# Reading an Interface: A Nanobody on a LysR-Family Regulator

The target is a transcriptional regulator of the LysR family from *Treponema phagedenis*; the chain used here may be one domain of the full protein. Regulators of this family are bacterial proteins that typically bind DNA through a helix-turn-helix domain.

Target sequence: MKNKFNHYIKITLVNENKFFGPGVYDLLTLIKKEGAIKTAAQKMGLSYSKALKMIGNMEKELGSKIVDRKSGGITGGESTLTEYAEQFLENYKKFEEEVKSYSEKIFNKYF

The binder is a nanobody, a single antibody domain that reaches its target mainly through three loops, CDR1, CDR2 and CDR3. Residues in both chains are numbered sequentially along the sequences shown.

Starting design: QVQLVESGGGSVQAGGSLRLSCAASGVTSSINSMGWFRQAPGKQREFVAAISIRNGNTYYADSVKGRFTITRDNAKNTMYLQMDSLKPEDTAVYYCNALARLSPGDIEDYWGQGTQVTVSS

Predicted structure:
């Protein structure tokens, strides 16, 4: 019998504290796309201070810079992801995809 | 994909009110947030207001705080912008924006066609 429900998995990475999950992933992806933390936060419905806190927490837990911020660009402040951050996003994406793929198989086995 | 259709624009005298609507269709369950941007002739598009679908939090540009209110009707997948105490400087094309996550690692923003708001003095 086909069920009327499905399942959802949220993957949160932790060191001493939780520091990365779908929300931070989306923020960084959008920063890369927009070139600005403020615009990314606006589109996500987040305050600028909340976005900075999310980035800062990630940087603290990893001990690595995640966003390079520059002032004085054509649009005012400009932000780009560090090379470390871009690789981190790619690895998280692959990890998430594999986990969710296998989870779907297991979900169908039991439900 | 997500489609957005704005409505409710028009002309009004300063001090008046208008209510904009943005109806979302398609894969609307993937929408994480919705918002409004506006663009006056010869100016860059600027942020007006946004609402997070997940927690309902709202955020406003300083220029519209206390005058504009963003709301959402989840049952109709429609977002509204109530604009009160309108000023001539609010004259612009208003665009609906939605941020959607369609699949793992695939986050996209979508735009409506825009609706003209004109506030005469």
């Amino acid at each position: 019998m086909k069920n009327k429900f499905n399942h959802y998995i949220k993957i949160t990475l932790v060191n001493e504290n939780k520091f990365f999950g779908p929300g931070v992933y989306d923020l960084l992806t959008l920063i890369k796309k927009e070139g600005a933390i403020k615009t990314a936060a606006q589109k996500m419905g987040l305050s600028y201070s909340k976005a900075l806190k999310m980035i800062g927490n990630m940087e603290k837990e990893l001990g690595s810079k995640i966003v390079d911020r520059k002032s004085g660009g054509i649009t005012g402040g400009e932000s780009t992801l560090t090379e470390y951050a871009e690789q981190f996003l790619e690895n998280y994406k692959k990890f998430e995809e594999e986990v969710k793929s296998y989870s779907e198989k297991i979900f169908n086995k039991y439900f | 994909q997500v489609q957005l259709v704005e409505s409710g624009g028009g002309s009004v005298q300063a001090g008046g009110s208008l209510r904009l609507s943005c109806a979302a269709s398609g894969v609307t369950s993937s929408i994480n947030s919705m918002g409004w941007f506006r663009q006056a002739p010869g100016k860059q598009r600027e942020f007006v207001a946004a609402i997070s679908i997940r927690n309902g939090n709202t955020y406003y540009a300083d220029s519209v705080k206390g005058r504009f209110t963003i709301t959402r009707d989840n049952a109709k997948n429609t977002m509204y912008l109530q604009m009160d105490s309108l000023k001539p400087e609010d004259t612009a094309v208003y665009y609906c924006n939605a941020l959607a996550r369609l699949s793992p690692g695939d986050i996209e923003d979508y735009w409506g066609q825009g609706t003209q708001v004109t506030v005469s003095s």

The starting design sits against target helices and a neighboring loop. In CDR3, binder Leu99 packs on target Leu30 and Met44, and binder Ile107 packs on target Asp26 and Thr29. Binder Asp109 forms a salt bridge with target Lys43, although target Glu34, which carries the same charge as the aspartate, is close by. In CDR1, the side chain of binder Ser33 hydrogen-bonds to the backbone of target Lys43 and packs on target Met44. In CDR2, binder Tyr59 packs on target Ser47, while binder Arg54 lies near target Lys10, another positive charge. Framework residues Phe37, Phe47 and Trp111 add packing on target Gln42 and Lys43.

Both the structures and the outcomes below are computed, with binding judged from the predicted interface; nothing here has been measured.

Each mutant is compared with the parent sequence, meaning the best design so far. At first, that is the starting design.

## L99F/A100V

The mutant bearing L99F/A100V is predicted to stick to the target far worse than the parent sequence. In the parent, binder Leu99 packs on target Leu30 and Met44, while binder Ala100 has no steady contact with the target. In the mutant, the model cannot place either new side chain reliably. Phenylalanine is bulkier than leucine and may fit this greasy spot poorly, but the paired mutations cannot be separated. The parent sequence stays as it is.

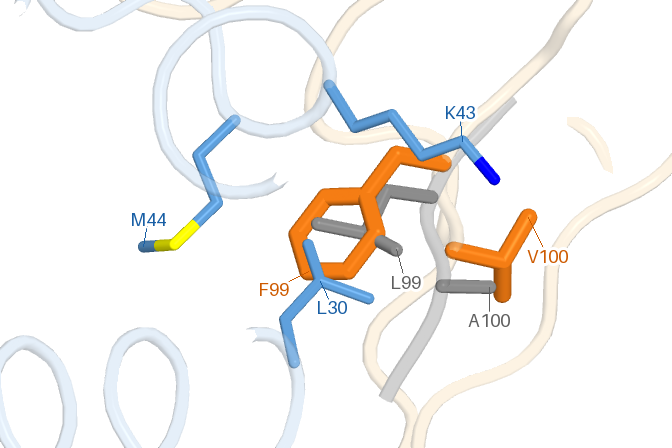
Close-up of L99F/A100V with target Leu30, Lys43 and Met44; the old side chains are gray, the new ones orange and the target's residues blue. The close-ups each come from a single predicted structure, whose polar contacts are dashed; the text follows the consensus of the predictions, so the two can differ.

## L99F/R101I/E108N

With L99F/R101I/E108N, the predicted affinity of the binder for the target falls sharply. All three positions are in CDR3. Binder Leu99 has its packing on target Leu30 and Met44 to lose, whereas binder Arg101 only grazes target Pro22 and Asp26, and binder Glu108 only brushes target Lys33. R101I and E108N both remove a charge, which may weaken attraction to those oppositely charged neighbors. The mutant's placement is too uncertain to show which mutation matters most. The parent sequence is unchanged.

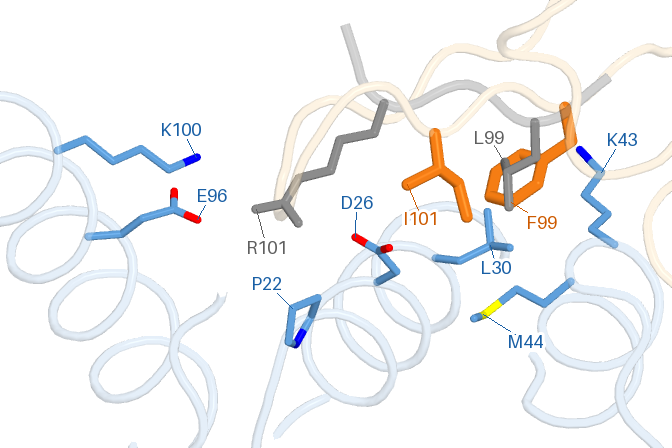
Close-up of L99F/R101I with target Pro22, Asp26, Leu30, Lys43, Met44, Glu96 and Lys100.

## R54S/L99I/R101H

The modeled complex suggests that R54S/L99I/R101H, versus the parent sequence, loosens binding to the target. R54S removes a positive charge near target Lys10, which by itself might be expected to help. L99I keeps a greasy side chain of the same size but a different shape, and R101H alters a residue that lightly touches target Pro22 and Asp26. No dependable arrangement emerges for the mutant, so its contacts do not explain the loss. The starting design remains the parent.

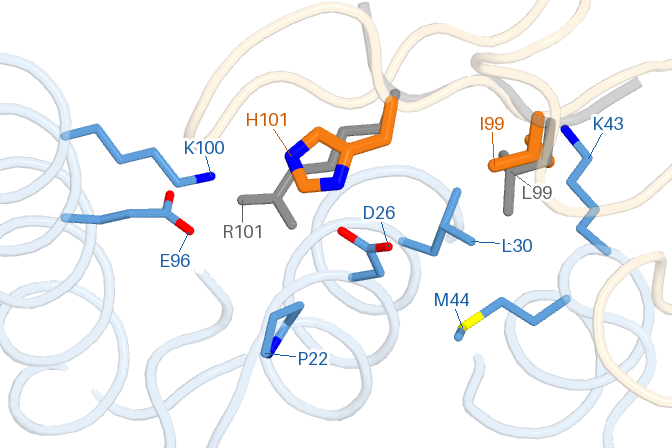
Close-up of L99I/R101H with target Pro22, Asp26, Leu30, Lys43, Met44, Glu96 and Lys100.

## P104M

If P104M is applied to the binder, predicted binding goes up. In the parent, binder Pro104, in CDR3, makes only marginal contact with target Glu96 and Lys100. Methionine at this position packs on target Pro22, Tyr25, Tyr92, Lys93 and Glu96. Its longer, greasy side chain probably makes better use of a surface that includes a proline and two aromatic residues. P104M is carried forward into the new parent sequence.

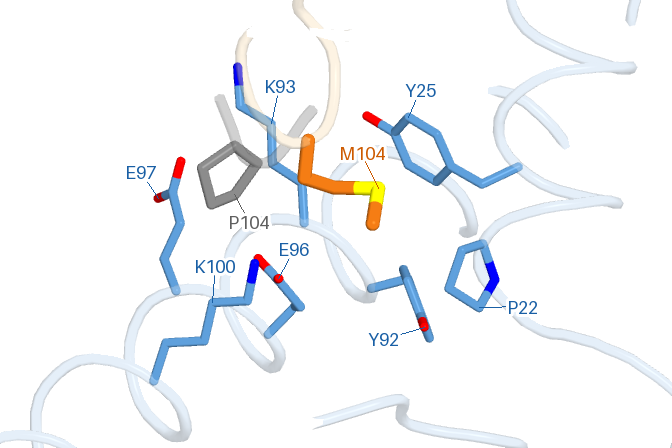
Close-up of P104M with target Pro22, Tyr25, Tyr92, Lys93, Glu96, Glu97 and Lys100.

## N97H

Summary for N97H: a predicted improvement. Binder residue 97 lies near the start of CDR3. As asparagine it just reaches target Lys43; as histidine it packs on that lysine. The larger, aromatic side chain likely offers more surface to the lysine than asparagine does. Because this is a single mutation, the predicted gain belongs to it alone. N97H joins P104M in the parent sequence.

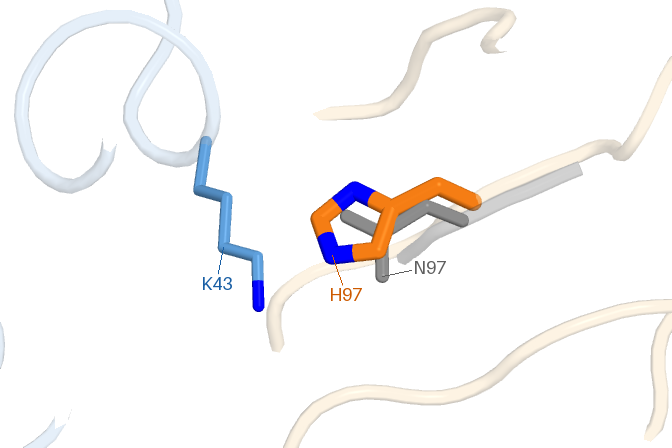
Close-up of N97H with target Lys43.

## D109R

The mutant bearing D109R is predicted to stick to the target far worse than the parent sequence. Binder Asp109, in CDR3, now forms salt bridges with target Lys33 and Lys43 and also packs on Lys43. Arginine reverses the charge, so attraction to these lysines should become repulsion. The nearby target Glu34 could in principle welcome a positive charge, but that does not rescue the mutant, and the model finds no trustworthy placement for it. The parent sequence keeps its aspartate.

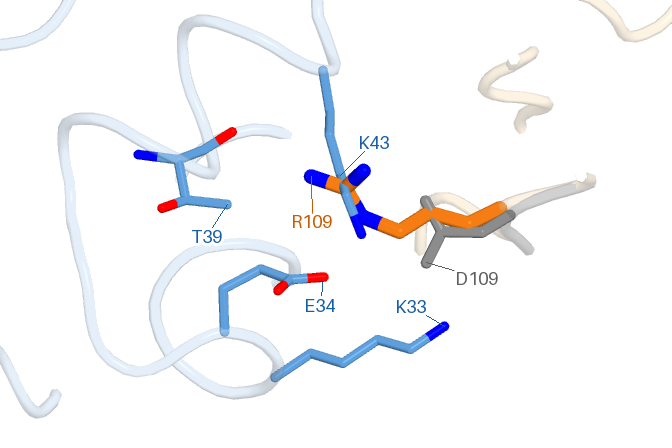
Close-up of D109R, with the mutant laid onto the parent's pose, showing target Lys33, Glu34, Thr39 and Lys43.

## I53L/R101I/E108G

With I53L/R101I/E108G, the predicted affinity of the binder for the target rises. In the parent, binder Arg101 packs on target Asp26 and forms a salt bridge with it. Isoleucine keeps the packing but cannot keep the salt bridge. Binder residues 53, in CDR2, and 108, in CDR3, have no steady target contact before or after. The salt bridge between binder Asp109 and target Lys33 also disappears. The listed contacts therefore do not explain the gain, and none of the three mutations can claim it. All three enter the parent sequence.

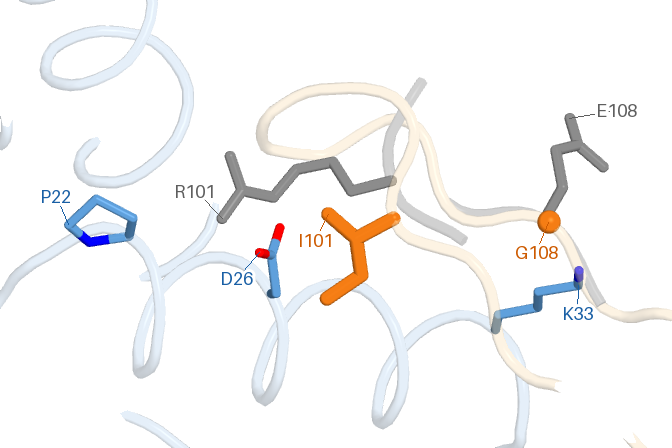
Close-up of R101I/E108G with target Pro22, Asp26 and Lys33.

## S33P/I101L/D109E

The modeled complex suggests that S33P/I101L/D109E, versus the parent sequence, greatly loosens binding to the target. Binder Ser33 uses its side chain to hydrogen-bond to the backbone of target Lys43, and it packs on target Met44. Proline's side chain cannot make that hydrogen bond, which may be part of the problem. I101L swaps one greasy residue for another beside target Asp26, and D109E preserves the negative charge facing target Lys43. The mutant has no well-defined interface in the model, so the blame cannot be divided. The parent sequence stands.

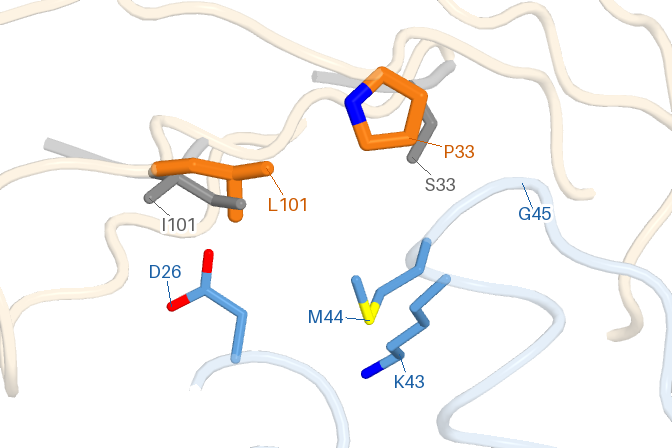
Close-up of S33P/I101L with target Asp26, Lys43, Met44 and Gly45.

## G105L

If G105L is applied to the binder, predicted binding goes down by a large margin. The backbone of binder Gly105, in CDR3, hydrogen-bonds to target Asp26. With leucine there, that bond is gone and the whole binder shifts. Binder Met104 loses its packing on target Pro22 and Tyr25, and binder Tyr59 loses its hydrogen bond to the backbone of target Gly45. Binder Arg54 gains a salt bridge with target Asp26 and packing on Pro22, while binder Ile101 gains packing on target Thr29, but these do not make up the predicted loss. The likely reason is that the added side chain does not suit a place occupied by glycine. The parent sequence keeps Gly105.

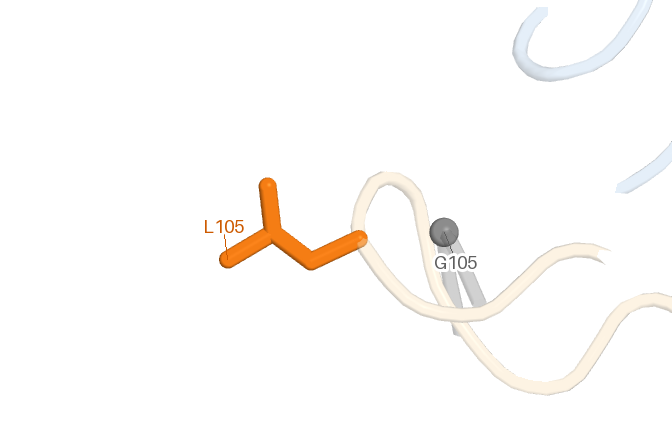
Close-up of G105L, with the parent binder laid onto the mutant's pose; no target residue is close enough to be drawn.

## A50I/R54N

Summary for A50I/R54N: a large predicted setback. In the current parent, the side chain of binder Arg54, in CDR2, hydrogen-bonds to the backbone of target Met44 and Gly45. Binder Ala50 lies at the edge of contact with target Gln42. Asparagine is polar but shorter than arginine, so it may not reach the same partners. Isoleucine also adds bulk at position 50, and with no reliable pose for the mutant, the two effects stay tangled. Neither mutation is kept.

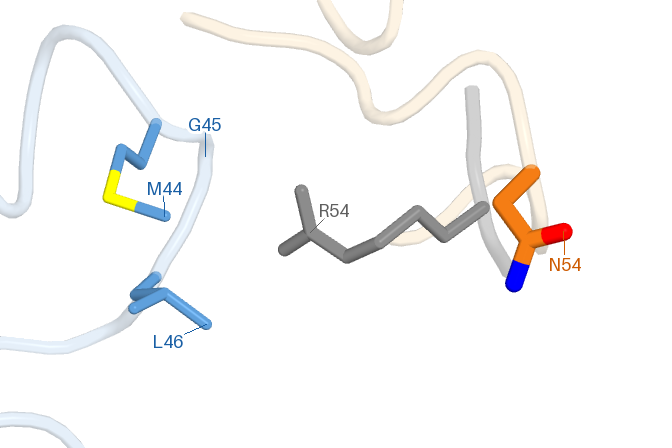
Close-up of R54N, with the mutant laid onto the parent's pose, showing target Met44, Gly45 and Leu46.

## S33G/I101V

The mutant bearing S33G/I101V is predicted to stick to the target far worse than the parent sequence. Glycine has no side chain with which to replace binder Ser33's hydrogen bond to the backbone of target Lys43 or its packing on target Met44. I101V is a gentler change, trimming a greasy side chain that packs on target Asp26. Loss of the serine's contacts is a plausible cause, but the model gives no firm pose and the mutations were not tested apart. The parent sequence is unchanged.

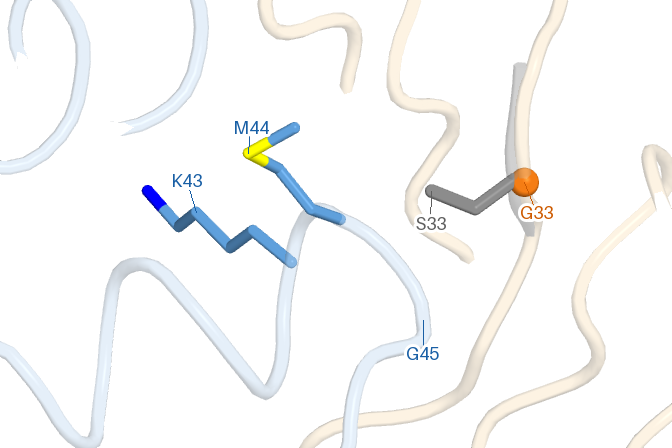
Close-up of S33G, with the mutant laid onto the parent's pose, showing target Lys43, Met44 and Gly45.

## M104P

With M104P, the predicted affinity of the binder for the target falls. This mutation restores the starting design's proline in the improved parent. Proline still packs on target Pro22, Tyr25 and Glu96, and the backbone at position 104 still hydrogen-bonds to target Lys93. What disappears is the packing on target Tyr92 and Lys93. The smaller side chain probably covers less of this surface. Methionine stays in the parent sequence.

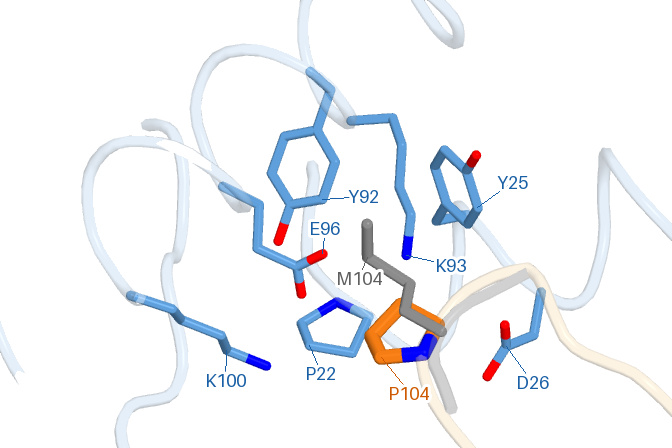
Close-up of M104P with target Pro22, Tyr25, Asp26, Tyr92, Lys93, Glu96 and Lys100.

## S33N/S52H

The modeled complex suggests that S33N/S52H, versus the parent sequence, greatly loosens binding to the target. Asparagine at binder position 33 keeps both the hydrogen bond to the backbone of target Lys43 and the packing on target Met44. At position 52, in CDR2, serine packs on target Gly45, but histidine merely skims Met44 and Gly45. The bulkier histidine may fit less well beside the loop. Even so, such modest contact changes do not account for so large a predicted loss. The parent sequence keeps both serines.

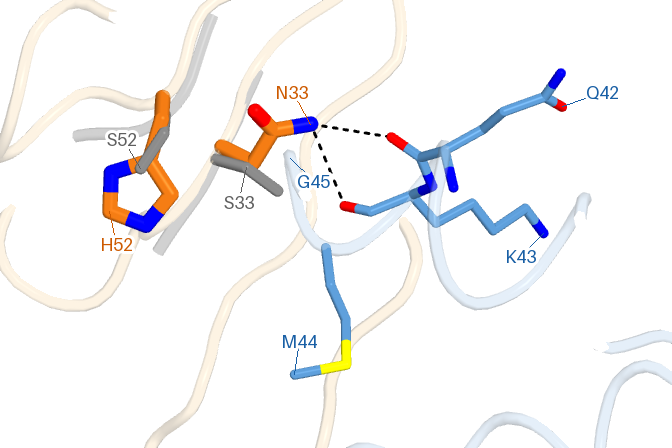
Close-up of S33N/S52H with target Gln42, Lys43, Met44 and Gly45.

## S33D/R54K

If S33D/R54K is applied to the binder, predicted binding goes down by a large margin. S33D puts a negative charge where a small, neutral serine hydrogen-bonds to the backbone of target Lys43. R54K keeps a positive charge, but it replaces an arginine whose side chain hydrogen-bonds to the backbone of target Met44 and Gly45. Lysine has fewer groups able to form such bonds, which may contribute. The model offers no secure placement, and either mutation could be responsible. The parent sequence remains in place.

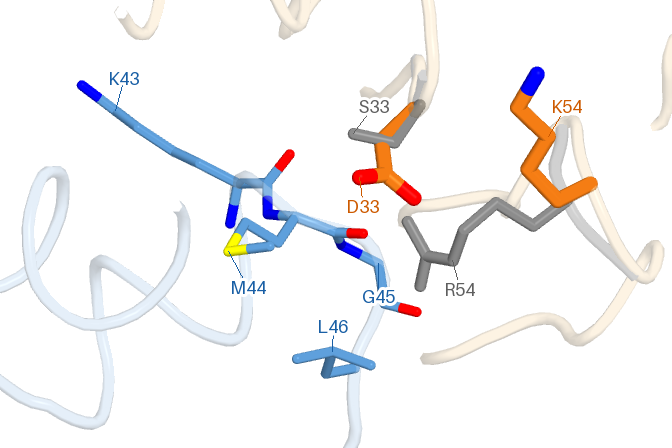
Close-up of S33D/R54K, with the mutant laid onto the parent's pose, showing target Lys43, Met44, Gly45 and Leu46.

## A100V/L102R

Summary for A100V/L102R: a predicted improvement. Neither binder position 100 nor 102, both in CDR3, has a steady target contact before or after mutation. The visible changes are elsewhere. The side chain of binder Asn32 gains a hydrogen bond to the backbone of target Met44, and binder Asp109 gains a salt bridge with target Lys33, while binder Ser33 gives up its packing on Met44. Any benefit from the mutations would therefore seem to be indirect, and the contacts do not show how it arises or which mutation supplies it. Both enter the new parent sequence.

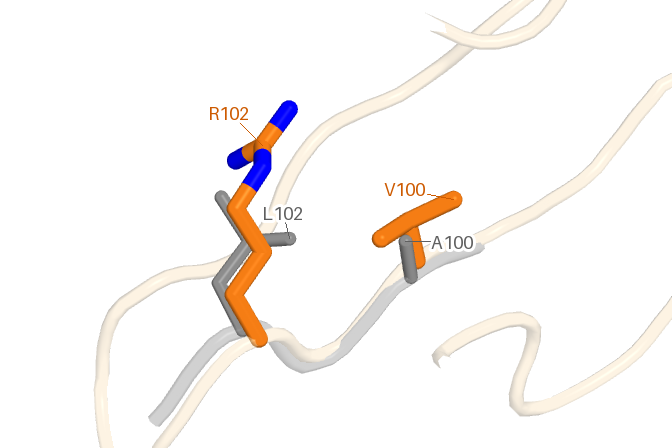
Close-up of A100V/L102R; no target residue is close enough to be drawn.

## L99F

The mutant bearing L99F is predicted to stick to the target worse than the parent sequence. Here the mutation is tested alone. Phenylalanine packs on target Leu30, Lys43 and Met44, just as leucine does. The losses are at its neighbors: binder Asn32 no longer hydrogen-bonds to the backbone of target Met44, and binder Ile101 no longer packs on target Asp26. The larger ring may disturb the surrounding fit even though it keeps its own contacts. Leu99 remains in the parent sequence.

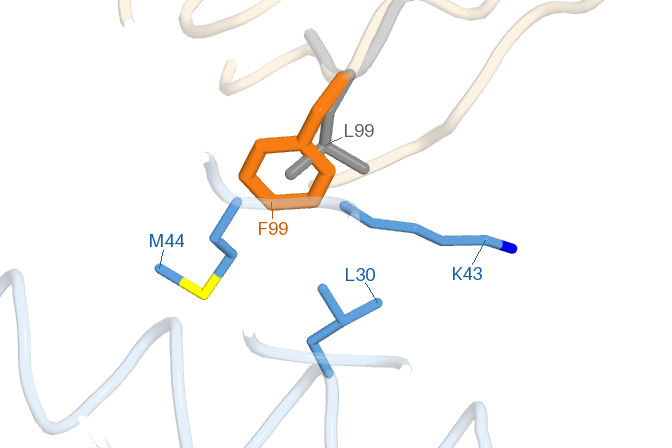
Close-up of L99F with target Leu30, Lys43 and Met44.

## M104P, in the updated parent

With M104P, the predicted affinity of the binder for the target falls. The mutation is the same as before, but the parent now also carries A100V/L102R. Proline packs on target Tyr25 and Glu96 and keeps the backbone hydrogen bond to target Lys93, but the packing on Pro22, Tyr92 and Lys93 is lost. Again, the smaller side chain likely leaves some of the surface uncovered. The parent sequence retains methionine.

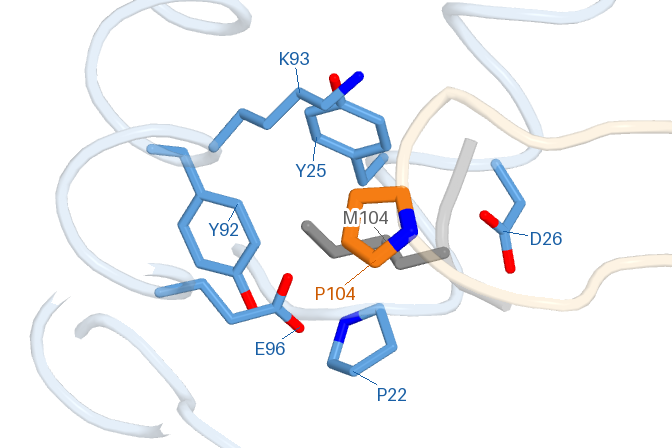
Close-up of M104P with target Pro22, Tyr25, Asp26, Tyr92, Lys93 and Glu96.

## R54H/G105F

The modeled complex suggests that R54H/G105F, versus the parent sequence, greatly loosens binding to the target. Binder Arg54 loses its hydrogen bonds to the backbone of target Met44 and Gly45, and the backbone of residue 105 loses its hydrogen bond to target Asp26. The binder shifts, costing Tyr59 its hydrogen bond to the backbone of Gly45 and Met104 its packing on Pro22. Binder Asn32 trades its bond to Met44 for one to Asp26, Ser33 regains packing on Met44, and the backbone of Met104 bonds to target Tyr25. The bulky ring replacing glycine may drive the shift, but R54H could contribute too. Neither mutation is adopted.

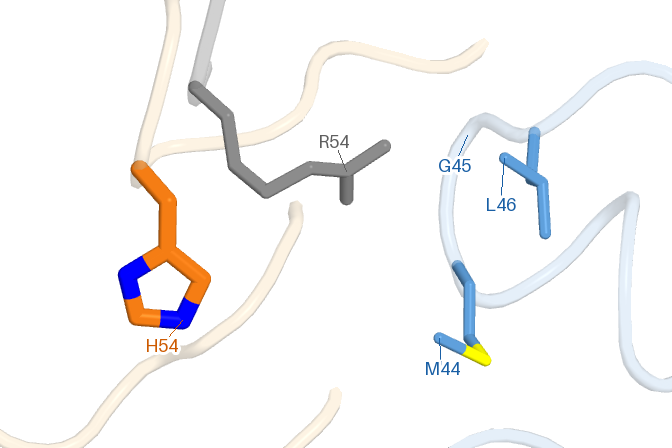
Close-up of R54H with target Met44, Gly45 and Leu46.

## The final design

The best design overall is the parent sequence produced by A100V/L102R. It also carries P104M, N97H and I53L/R101I/E108G, and it is predicted to bind far better than the starting design.

Final design: QVQLVESGGGSVQAGGSLRLSCAASGVTSSINSMGWFRQAPGKQREFVAAISLRNGNTYYADSVKGRFTITRDNAKNTMYLQMDSLKPEDTAVYYCHALVIRSMGDIGDYWGQGTQVTVSS

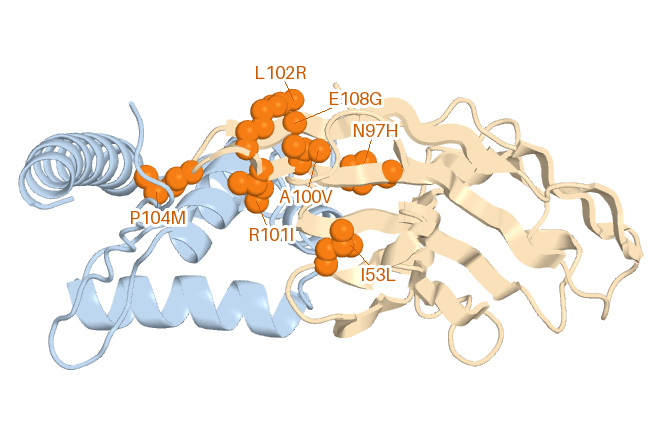
The whole final complex, with the target pale blue, the binder pale orange, and the side chains that differ from the starting design shown as orange spheres.

## What this target wants from a binder

The predictions favor a CDR3 that lays greasy side chains along the target's helices. Position 104 gives the clearest lesson: methionine, packed across target Pro22, Tyr25, Tyr92, Lys93 and Glu96, beats proline each time the two are compared. Position 99 favors leucine against target Leu30, Lys43 and Met44. Phenylalanine is worse there even on its own, while isoleucine was tried only alongside other mutations.

Charge and size matter nearby. Position 109 favors a negative charge facing target Lys33 and Lys43, and arginine should be avoided. Glutamate remains unresolved because it was tested only in company. Position 97 favors histidine over asparagine beside Lys43. Position 105 favors glycine, whose backbone bonds to target Asp26: leucine alone is strongly unfavorable, and phenylalanine fails alongside R54H.

CDR1 and CDR2 appear to hold the target's Lys43 to Ser47 stretch. Small, polar Ser33 and long, positively charged Arg54 are the safer choices, since every mutant that replaces either one is predicted to do worse. That advice is tentative, because each replacement came with another mutation. Tyr59 also contacts this stretch, but it was never varied.

At position 101, isoleucine belongs to a successful combination, yet its own effect is unknown. The same caution applies to I53L, E108G, A100V and L102R. They are worth keeping together in this design, but they are not established as general rules.